Substitutions in a nanobody directed at an archaeal Nmd3 domain

The target is the Nmd3 N-terminal domain-containing protein of a Candidatus Woesearchaeota archaeon.

Target sequence: MKEGIYSNEGYFEAKLQIRPADKKIIDYALSEITKRKNVFIAKEVKLKTGIDFYITSYRFAVSLARNMKRKFGGEIKISRQLYTQHYLTSKLVYRITVLYRVKKQPL

Starting nanobody, numbered sequentially like the target: QVQLVETGGGLVQPGGSLRLSCTASGFTFKDHILTWYRQAPGKQRELVAVINPDGKDTNYTDSVRGRFTISRDNTKNMVYLQMNSLKPEDTAVYYCNVIWDDSWGQGTQVTVSS

Co-folded model of the target and the binder:
């Protein structure tokens, strides 16, 4: 059994946060997810401060963020937060959050 | 202004097929990733399929993989969703979109019922 989160909107393992919502960075992230058949976006949430992608693979989410930093600069923070308790198994279920902060553009 | 018009929905029996079409305008179609979403009654809208600008790479949510095929025609500014082996669980309003935009069309209703 995978160690991810099952919800009404589908299975996911990680939340990738992009701050702020940068069209170029978002397009890159979507293109990379599209190429990887065993990875998908279960849900996206648009915010005033950016966009969150709920991704079905935490390893891919981390790898993608690292590629974004290598390609575009910026900073990454990875954290683990309690999401819920699984009602069938009583197991605690955690959300992996990968924050990518977009590099400030030079003047 | 982004405009999206979905067509091709209807009532179909389980196991049947439908082909959805979406005409898009107000942006440079060939440069963008296109998507299909669906929203069932009382549920949140979910991403179903995605296609890269050149049409070579596609991806799908697990519940439709192997049954649905997204495609695009960049000369006509159209994106399609071929839906085969339809199930009652596929009943929803289907929308096309560009994921970074907040503009939504009217959608097209797909109803799978015996």
């Amino acid at each position: 059994m995978k160690e991810g989160i099952y919800s009404n909107e589908g299975y996911f393992e990680a939340k990738l946060q992009i701050r702020p919502a940068d069209k170029k960075i978002i397009d890159y992230a979507l293109s990379e997810i599209t190429k990887r058949k065993n990875v998908f976006i279960a849900k996206e949430v648009k915010l005033k401060t950016g966009i969150d992608f709920y991704i079905t693979s935490y390893r891919f989410a981390v790898s993608l963020a690292r590629n974004m930093k290598r390609k575009f600069g910026g900073e990454i923070k990875i954290s683990r937060q309690l999401y819920t308790q699984h009602y069938l198994t009583s197991k605690l279920v955690y959300r992996i959050t990968v924050l990518y902060r977009v590099k400030k553009q030079p003047l | 202004q982004v405009q999206l018009v979905e067509t091709g929905g209807g009532l179909v029996q389980p196991g049947g097929s439908l082909r959805l079409s979406c005409t898009a305008s107000g942006f440079t179609f060939k440069d963008h990733i296109l998507t299909w979403y669906r929203q069932a009654p009382g549920k949140q809208r979910e991403l179903v399929a995605v296609i890269n600008p050149d049409g070579k790479d596609t991806n799908y949510t697990d519940s439709v993989r192997g049954r649905f095929t997204i495609s695009r025609d960049n000369t006509k500014n159209m994106v399609y969703l071929q839906m085969n082996s339809l199930k009652p669980e596929d009943t929803a309003v289907y929308y096309c979109n560009v994921i970074w935009d907040d503009s939504w069309g009217q959608g097209t209703q797909v109803t799978v019922s015996s």

All structures and binding outcomes described here are computed, and none has been measured.

The first mutant, V50A/W100N, is predicted to be strongly affinity-lowering. In the starting nanobody, V50 of CDR2 rests against target T34, and W100 of CDR3 lies against target K23. Both substitutions remove nonpolar surface, which may explain why the mutant cannot be placed reliably on the target.

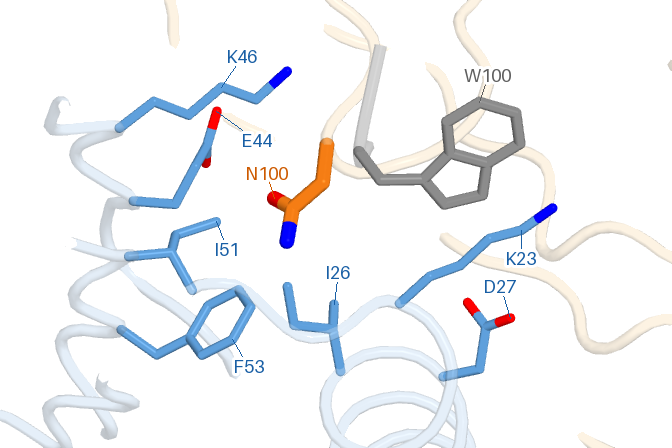
W100N is laid onto the parent's pose near target K23, I26 and D27, with the old side chain gray, the new one orange and target residues blue. In every panel, a dashed line is a polar contact in that particular model; the text follows the consensus of the predictions, so the two can differ.

Following N52S/D57L/W100M, the complex shows severely impaired predicted binding. The parent's N52 and D57, both in CDR2, touch target T34 and K35, respectively. Leucine removes a negative charge beside that lysine and methionine replaces the broad indole at 100, but without a dependable model the effects cannot be separated.

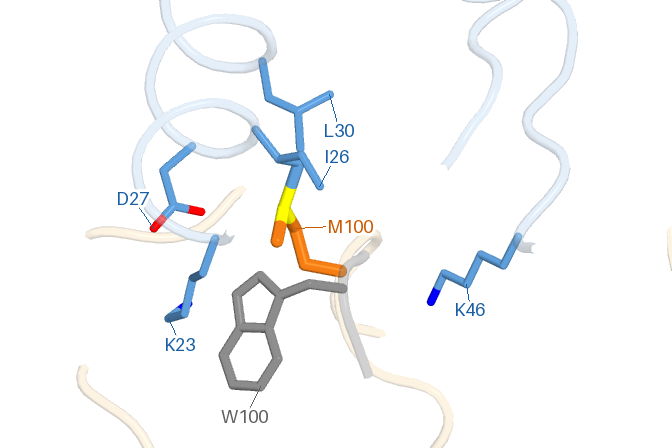
W100M is shown with target K23, I26 and D27.

Applied to the same parent, N52H/I99T/W100Y is predicted to be highly detrimental, leaving no credible binding arrangement. In CDR3, the parent's I99 contacts target L30 and E44, and its backbone hydrogen-bonds to target K46. Threonine would put a hydroxyl beside the nonpolar L30, a plausible cost, although either accompanying substitution could contribute.

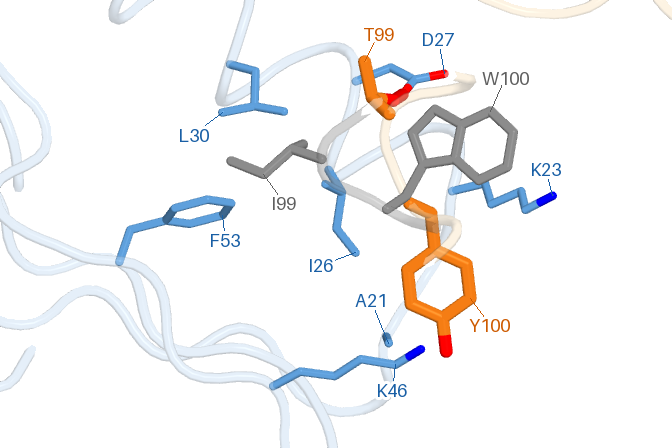
W100Y and I99T are shown with target K23, L30 and F53.

In silico, the affinity of I33V/V50Y is on par with that of the parent, which is retained. In CDR1, valine preserves the isoleucine's contacts with target L30 and S31, while Y50 reaches beyond target T34 to I41. Binder H32 gains a hydrogen bond to target D27, and binder N52 one to the target S31 backbone. These gains may be offset at binder N59, which loses its contact with target T34 and its bond to the target I33 backbone.

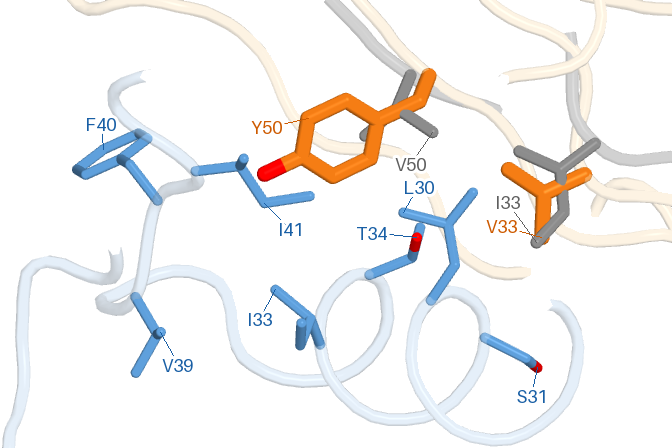
I33V and V50Y are shown with target L30, S31, T34 and I41.

D57A/I99P amounts to a large predicted loss, with no trustworthy bound structure. Alanine gives up the acid beside target K35. Proline constrains CDR3 and lacks an amide hydrogen, so it could disturb both the contact with target L30 and the backbone pairing with target K46.

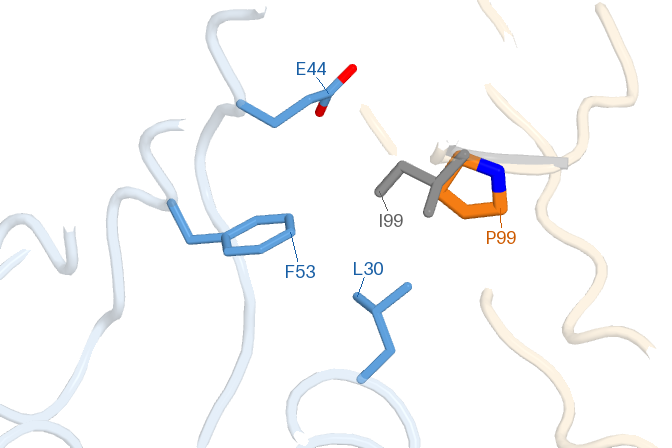
I99P is laid onto the parent's pose beside target L30, E44 and F53.

Mutant D57K/W100T is classed as sharply affinity-lowering in the calculations. The charge reversal would set a lysine against target K35, and threonine offers target K23 far less surface than tryptophan does. Both explanations are inferences, since the mutant's position is unresolved.

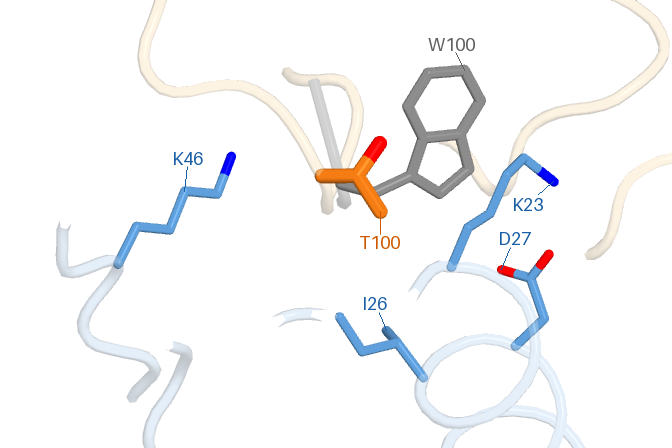
W100T is shown with target K23, I26, D27 and K46.

Following I33F/D57E, the complex shows improved predicted binding. F33 keeps the contacts with target L30 and S31 and extends along the helix to D27. E57 stays against target K35 and forms a salt bridge with target K37, presumably through its longer reach, while the neighbouring binder T58 gains a backbone hydrogen bond to K37. Backbone bonding to target K46 shifts from binder I99 and D101 to W100. Either substitution may be responsible, and both pass into the new parent.

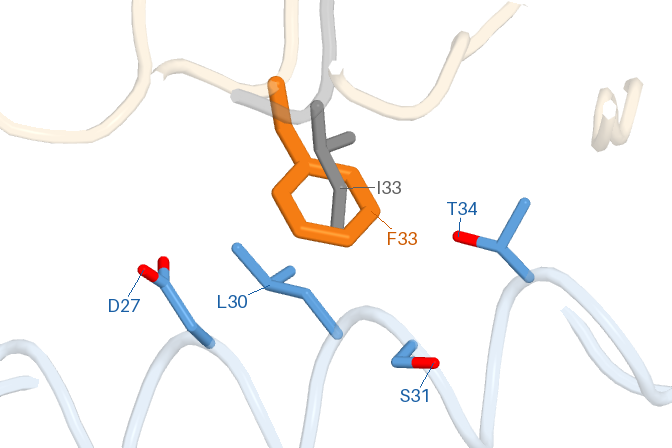
I33F is shown with target D27, L30, S31 and T34.

Applied to this parent, F33Y/I99L is predicted to be very harmful to binding. Tyrosine hydrogen-bonds to the target S31 backbone but, of the phenylalanine's close contacts, keeps only L30. L99 still touches target L30 and E44 but loses F53, which I99 reaches in this parent, and binder H32 leaves target K23. The added hydrogen bond apparently cannot make up for the looser fit.

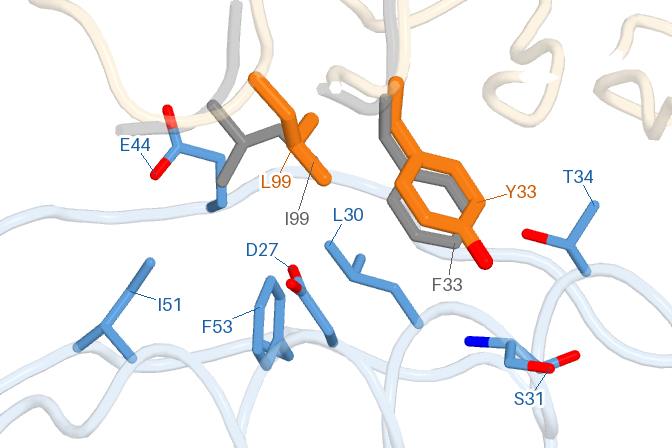
F33Y and I99L are shown with target D27, L30, S31 and F53.

The computed affinity of N59L/D101E declines steeply relative to the parent, and no reliable complex emerges. In CDR2, the parent's N59 hydrogen-bonds to the backbone of target I33, R36 and V39, where a helix gives way to a loop, and contacts T34 and F40. A leucine side chain cannot form such bonds. Since D101 in CDR3 only grazes target K46, N59L is the likelier cause.

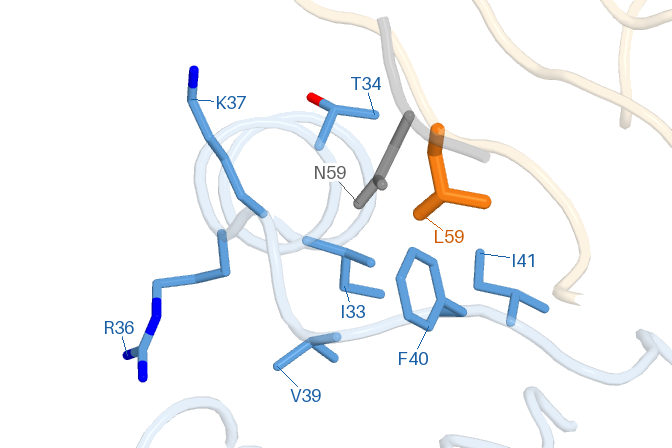
N59L is shown with target I33, R36, V39 and F40.

On the predictions, E57K/W100Y is a loss for binding. K57 remains against target K35 but forfeits the salt bridge with K37, bringing positive charge to an already basic patch. Y100 keeps the tryptophan's contacts with target K23 and I26 and hydrogen-bonds to D27, but loses D22 and the backbone bond to K46. Both sites thus give something up.

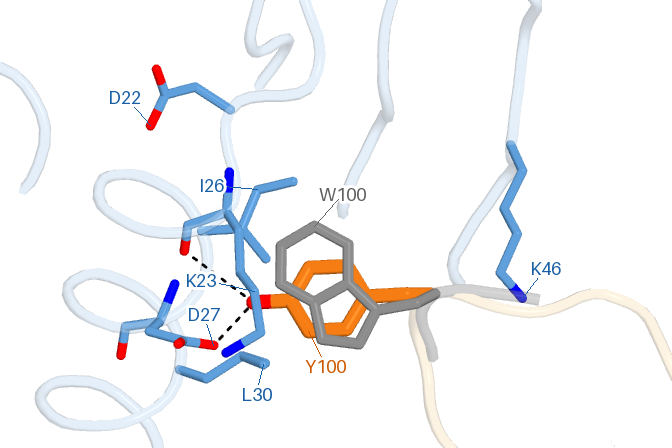
W100Y is shown with target D22, K23, I26, D27 and K46.

Mutant V50Y/E57V/N59S is predicted to be strongly affinity-lowering and has no well-defined placement. V50Y was tolerated alongside I33V, so suspicion falls on the other substitutions. Valine cannot form a salt bridge with target K37, and serine is probably too short to reproduce the asparagine's bonds to the target backbone.

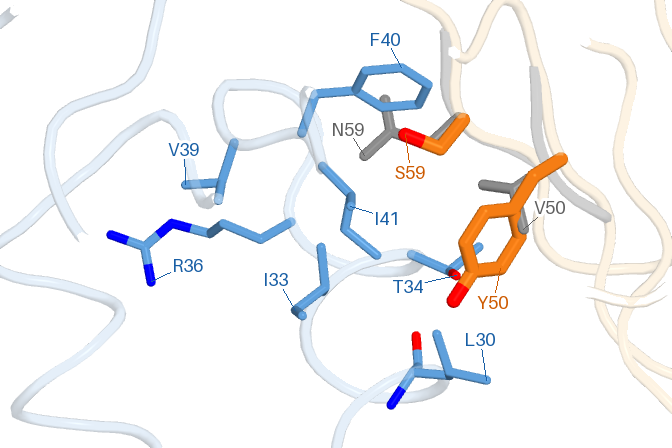
N59S and V50Y are laid onto the parent's pose near target I33, T34, R36 and V39.

Following K30S/P53K/W100L, modelled binding improves. Binder position 30, in CDR1, has no persistent target contact before or after. In CDR2, K53 replaces a noncontacting proline and forms a salt bridge with target D27, despite lying near the like-charged K23. Binder D31 now pairs with that same K23. L100 retains target K23 and I26 but loses D22 and, in this model, the backbone bond to K46, so an aromatic ring appears dispensable here. The new charge pairs plausibly explain the gain, and all three substitutions are carried forward.

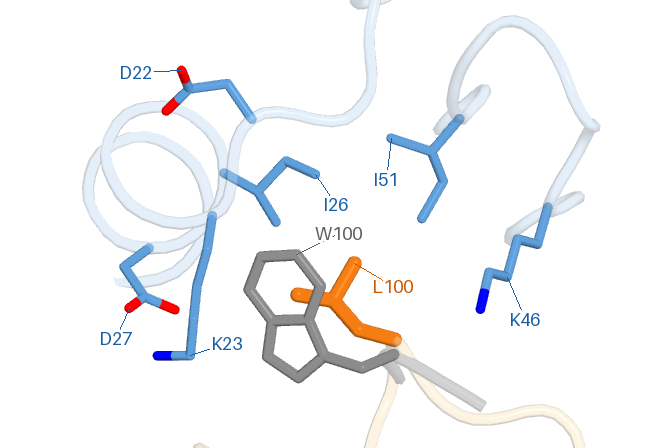
W100L is shown with target D22, K23, I26 and K46.

Applied to the updated parent, K53N/E57N/N59M is predicted to be severely detrimental. The asparagines remove the charges that pair with target D27 and K37, while methionine lacks the amide that bonds to the target backbone. Stripping so much polar recognition from CDR2 may be why no convincing complex is found.

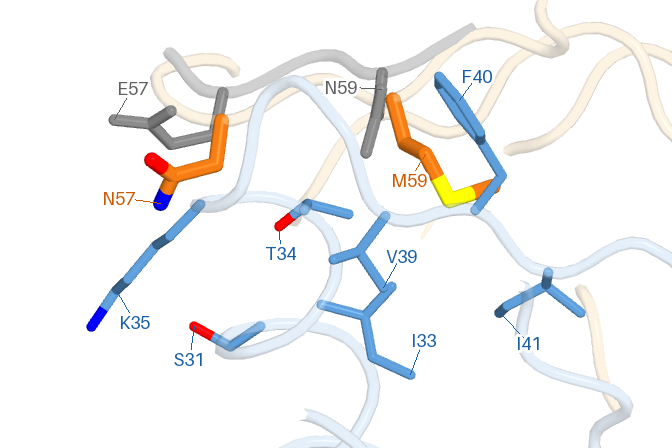
N59M and E57N are shown with target I33, T34, K35 and V39.

In silico, S30K/I99V/D102N is level with the parent in affinity and is not adopted. The restored K30 makes no lasting contact. V99, branched near the backbone like isoleucine, keeps target L30 and trades F53 for E44. N102 in CDR3 sits more firmly against target K46 than the aspartate does, and binder Q44 gains target N8. Binder D31, however, loses its salt bridge with target K23, and these changes seem to cancel.

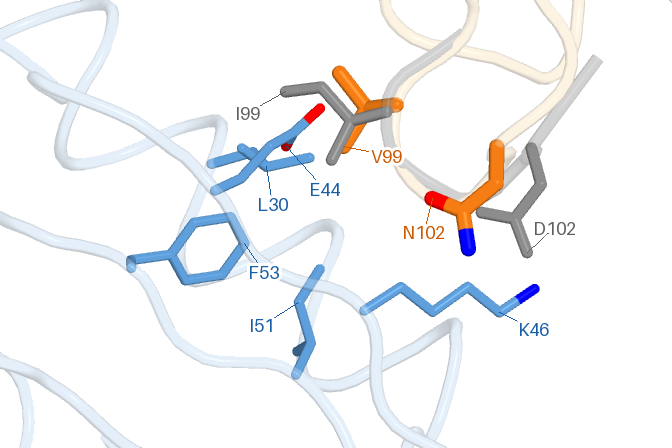
I99V and D102N are shown with target L30, E44, K46 and F53.

N52S/D101L counts as a predicted gain for binding. In this parent, N52 has no regular target contact and D101 only brushes target K46. Neither replacement engages the target consistently, so the contacts do not explain the improvement. The mutant becomes the parent.

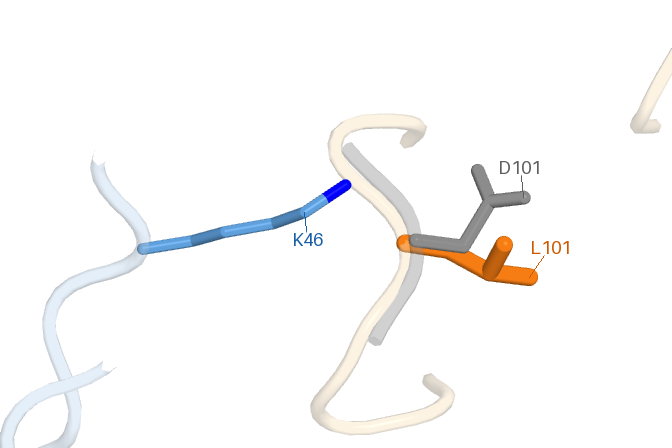
D101L is shown with target K46.

Mutant D31G/F33R is computed to be heavily affinity-lowering, and its placement is uncertain. Glycine removes the binder's salt bridge with target K23 and may loosen CDR1, whose backbone also bonds to that lysine. Arginine might pair with target D27, but it substitutes a flexible, charged chain for the ring that covers target L30 and S31.

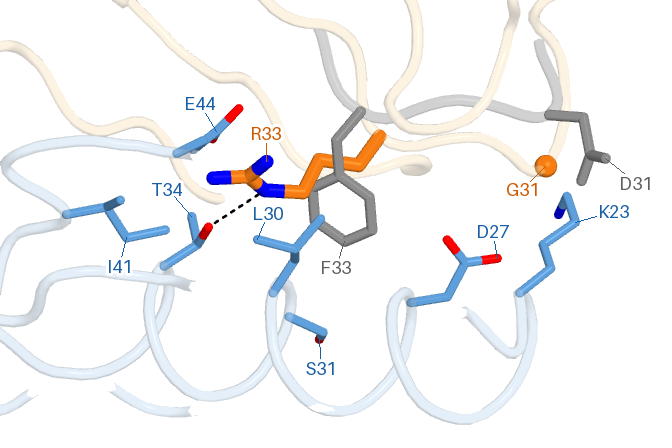
F33R and D31G are shown with target K23, D27, L30 and S31.

Following N59L/I99W, predicted binding is greatly impaired, with no dependable bound model. Leucine again removes the amide that bonds to the target backbone. Tryptophan may also be too bulky for the space that I99 fills among target L30, E44 and F53.

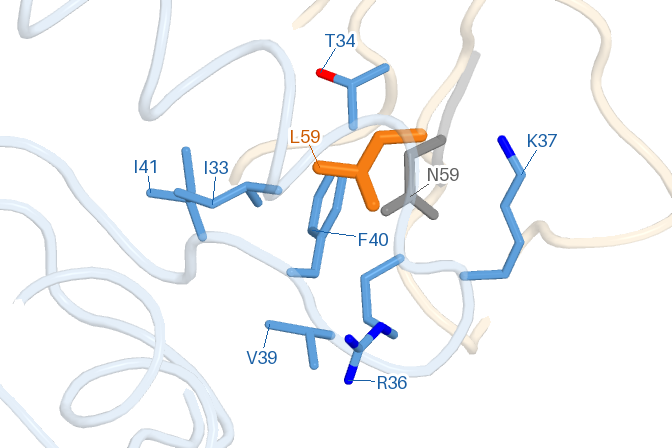
N59L is laid onto the parent's pose beside target I33, R36 and V39.

Applied to the same parent, K53I/I99L/L100M is predicted to be detrimental. I53 loses the salt bridge with target D27 and scarcely reaches that residue. M100 keeps target I26 but loses K23, and binder V50 parts from target T34. L99 preserves the isoleucine's contacts and takes over the backbone bond to target K46 from position 100, which suggests that the cost lies mainly at binder positions 53 and 100.

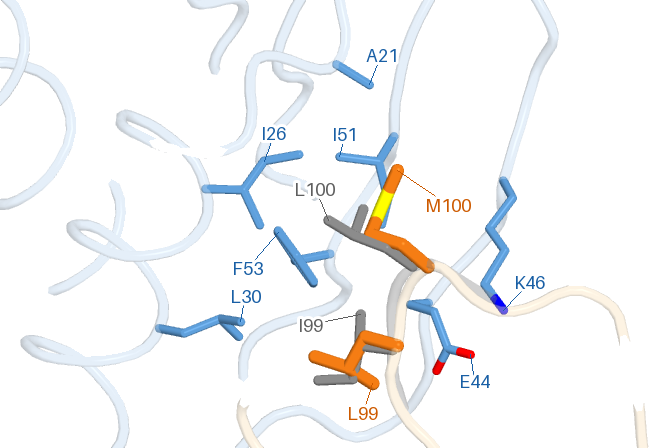
I99L and L100M are shown with target I26, L30, K46 and F53.

The best design overall is therefore the N52S/D101L mutant, which also inherits K30S, I33F, P53K, D57E and W100L. It has a confidently modelled interface and is predicted to bind far better than the starting nanobody.

Final sequence: QVQLVETGGGLVQPGGSLRLSCTASGFTFSDHFLTWYRQAPGKQRELVAVISKDGKETNYTDSVRGRFTISRDNTKNMVYLQMNSLKPEDTAVYYCNVILLDSWGQGTQVTVSS

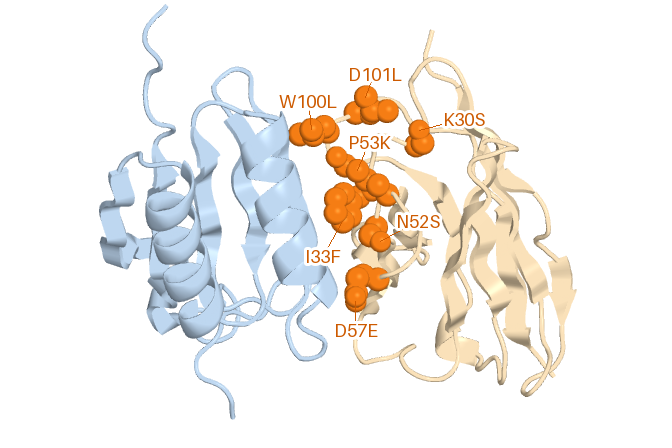
The whole final complex is shown with the target pale blue, the binder pale orange and side chains that differ from the start as orange spheres.

The predictions favor a binder that covers the target helix from K23 to K35 with nonpolar side chains and matches the charges along it, although no substitution was tested alone. Phenylalanine suits binder position 33 over target L30 and S31, isoleucine or perhaps valine suits 99 beside L30, and leucine suffices at 100 against K23 and I26. Binder D31, K53 and E57 complement target K23, D27 and K37, respectively. Binder N59 supplies an amide for the target backbone, while framework residues Y37, L47, T61 and R65 hold target E44, F40, I41 and K37. The substitutions to avoid, on these predictions, are any replacement of N59, loss of the acid at 57 or the lysine at 53, tyrosine or arginine at 33, and polar, rigid or oversized residues at 99.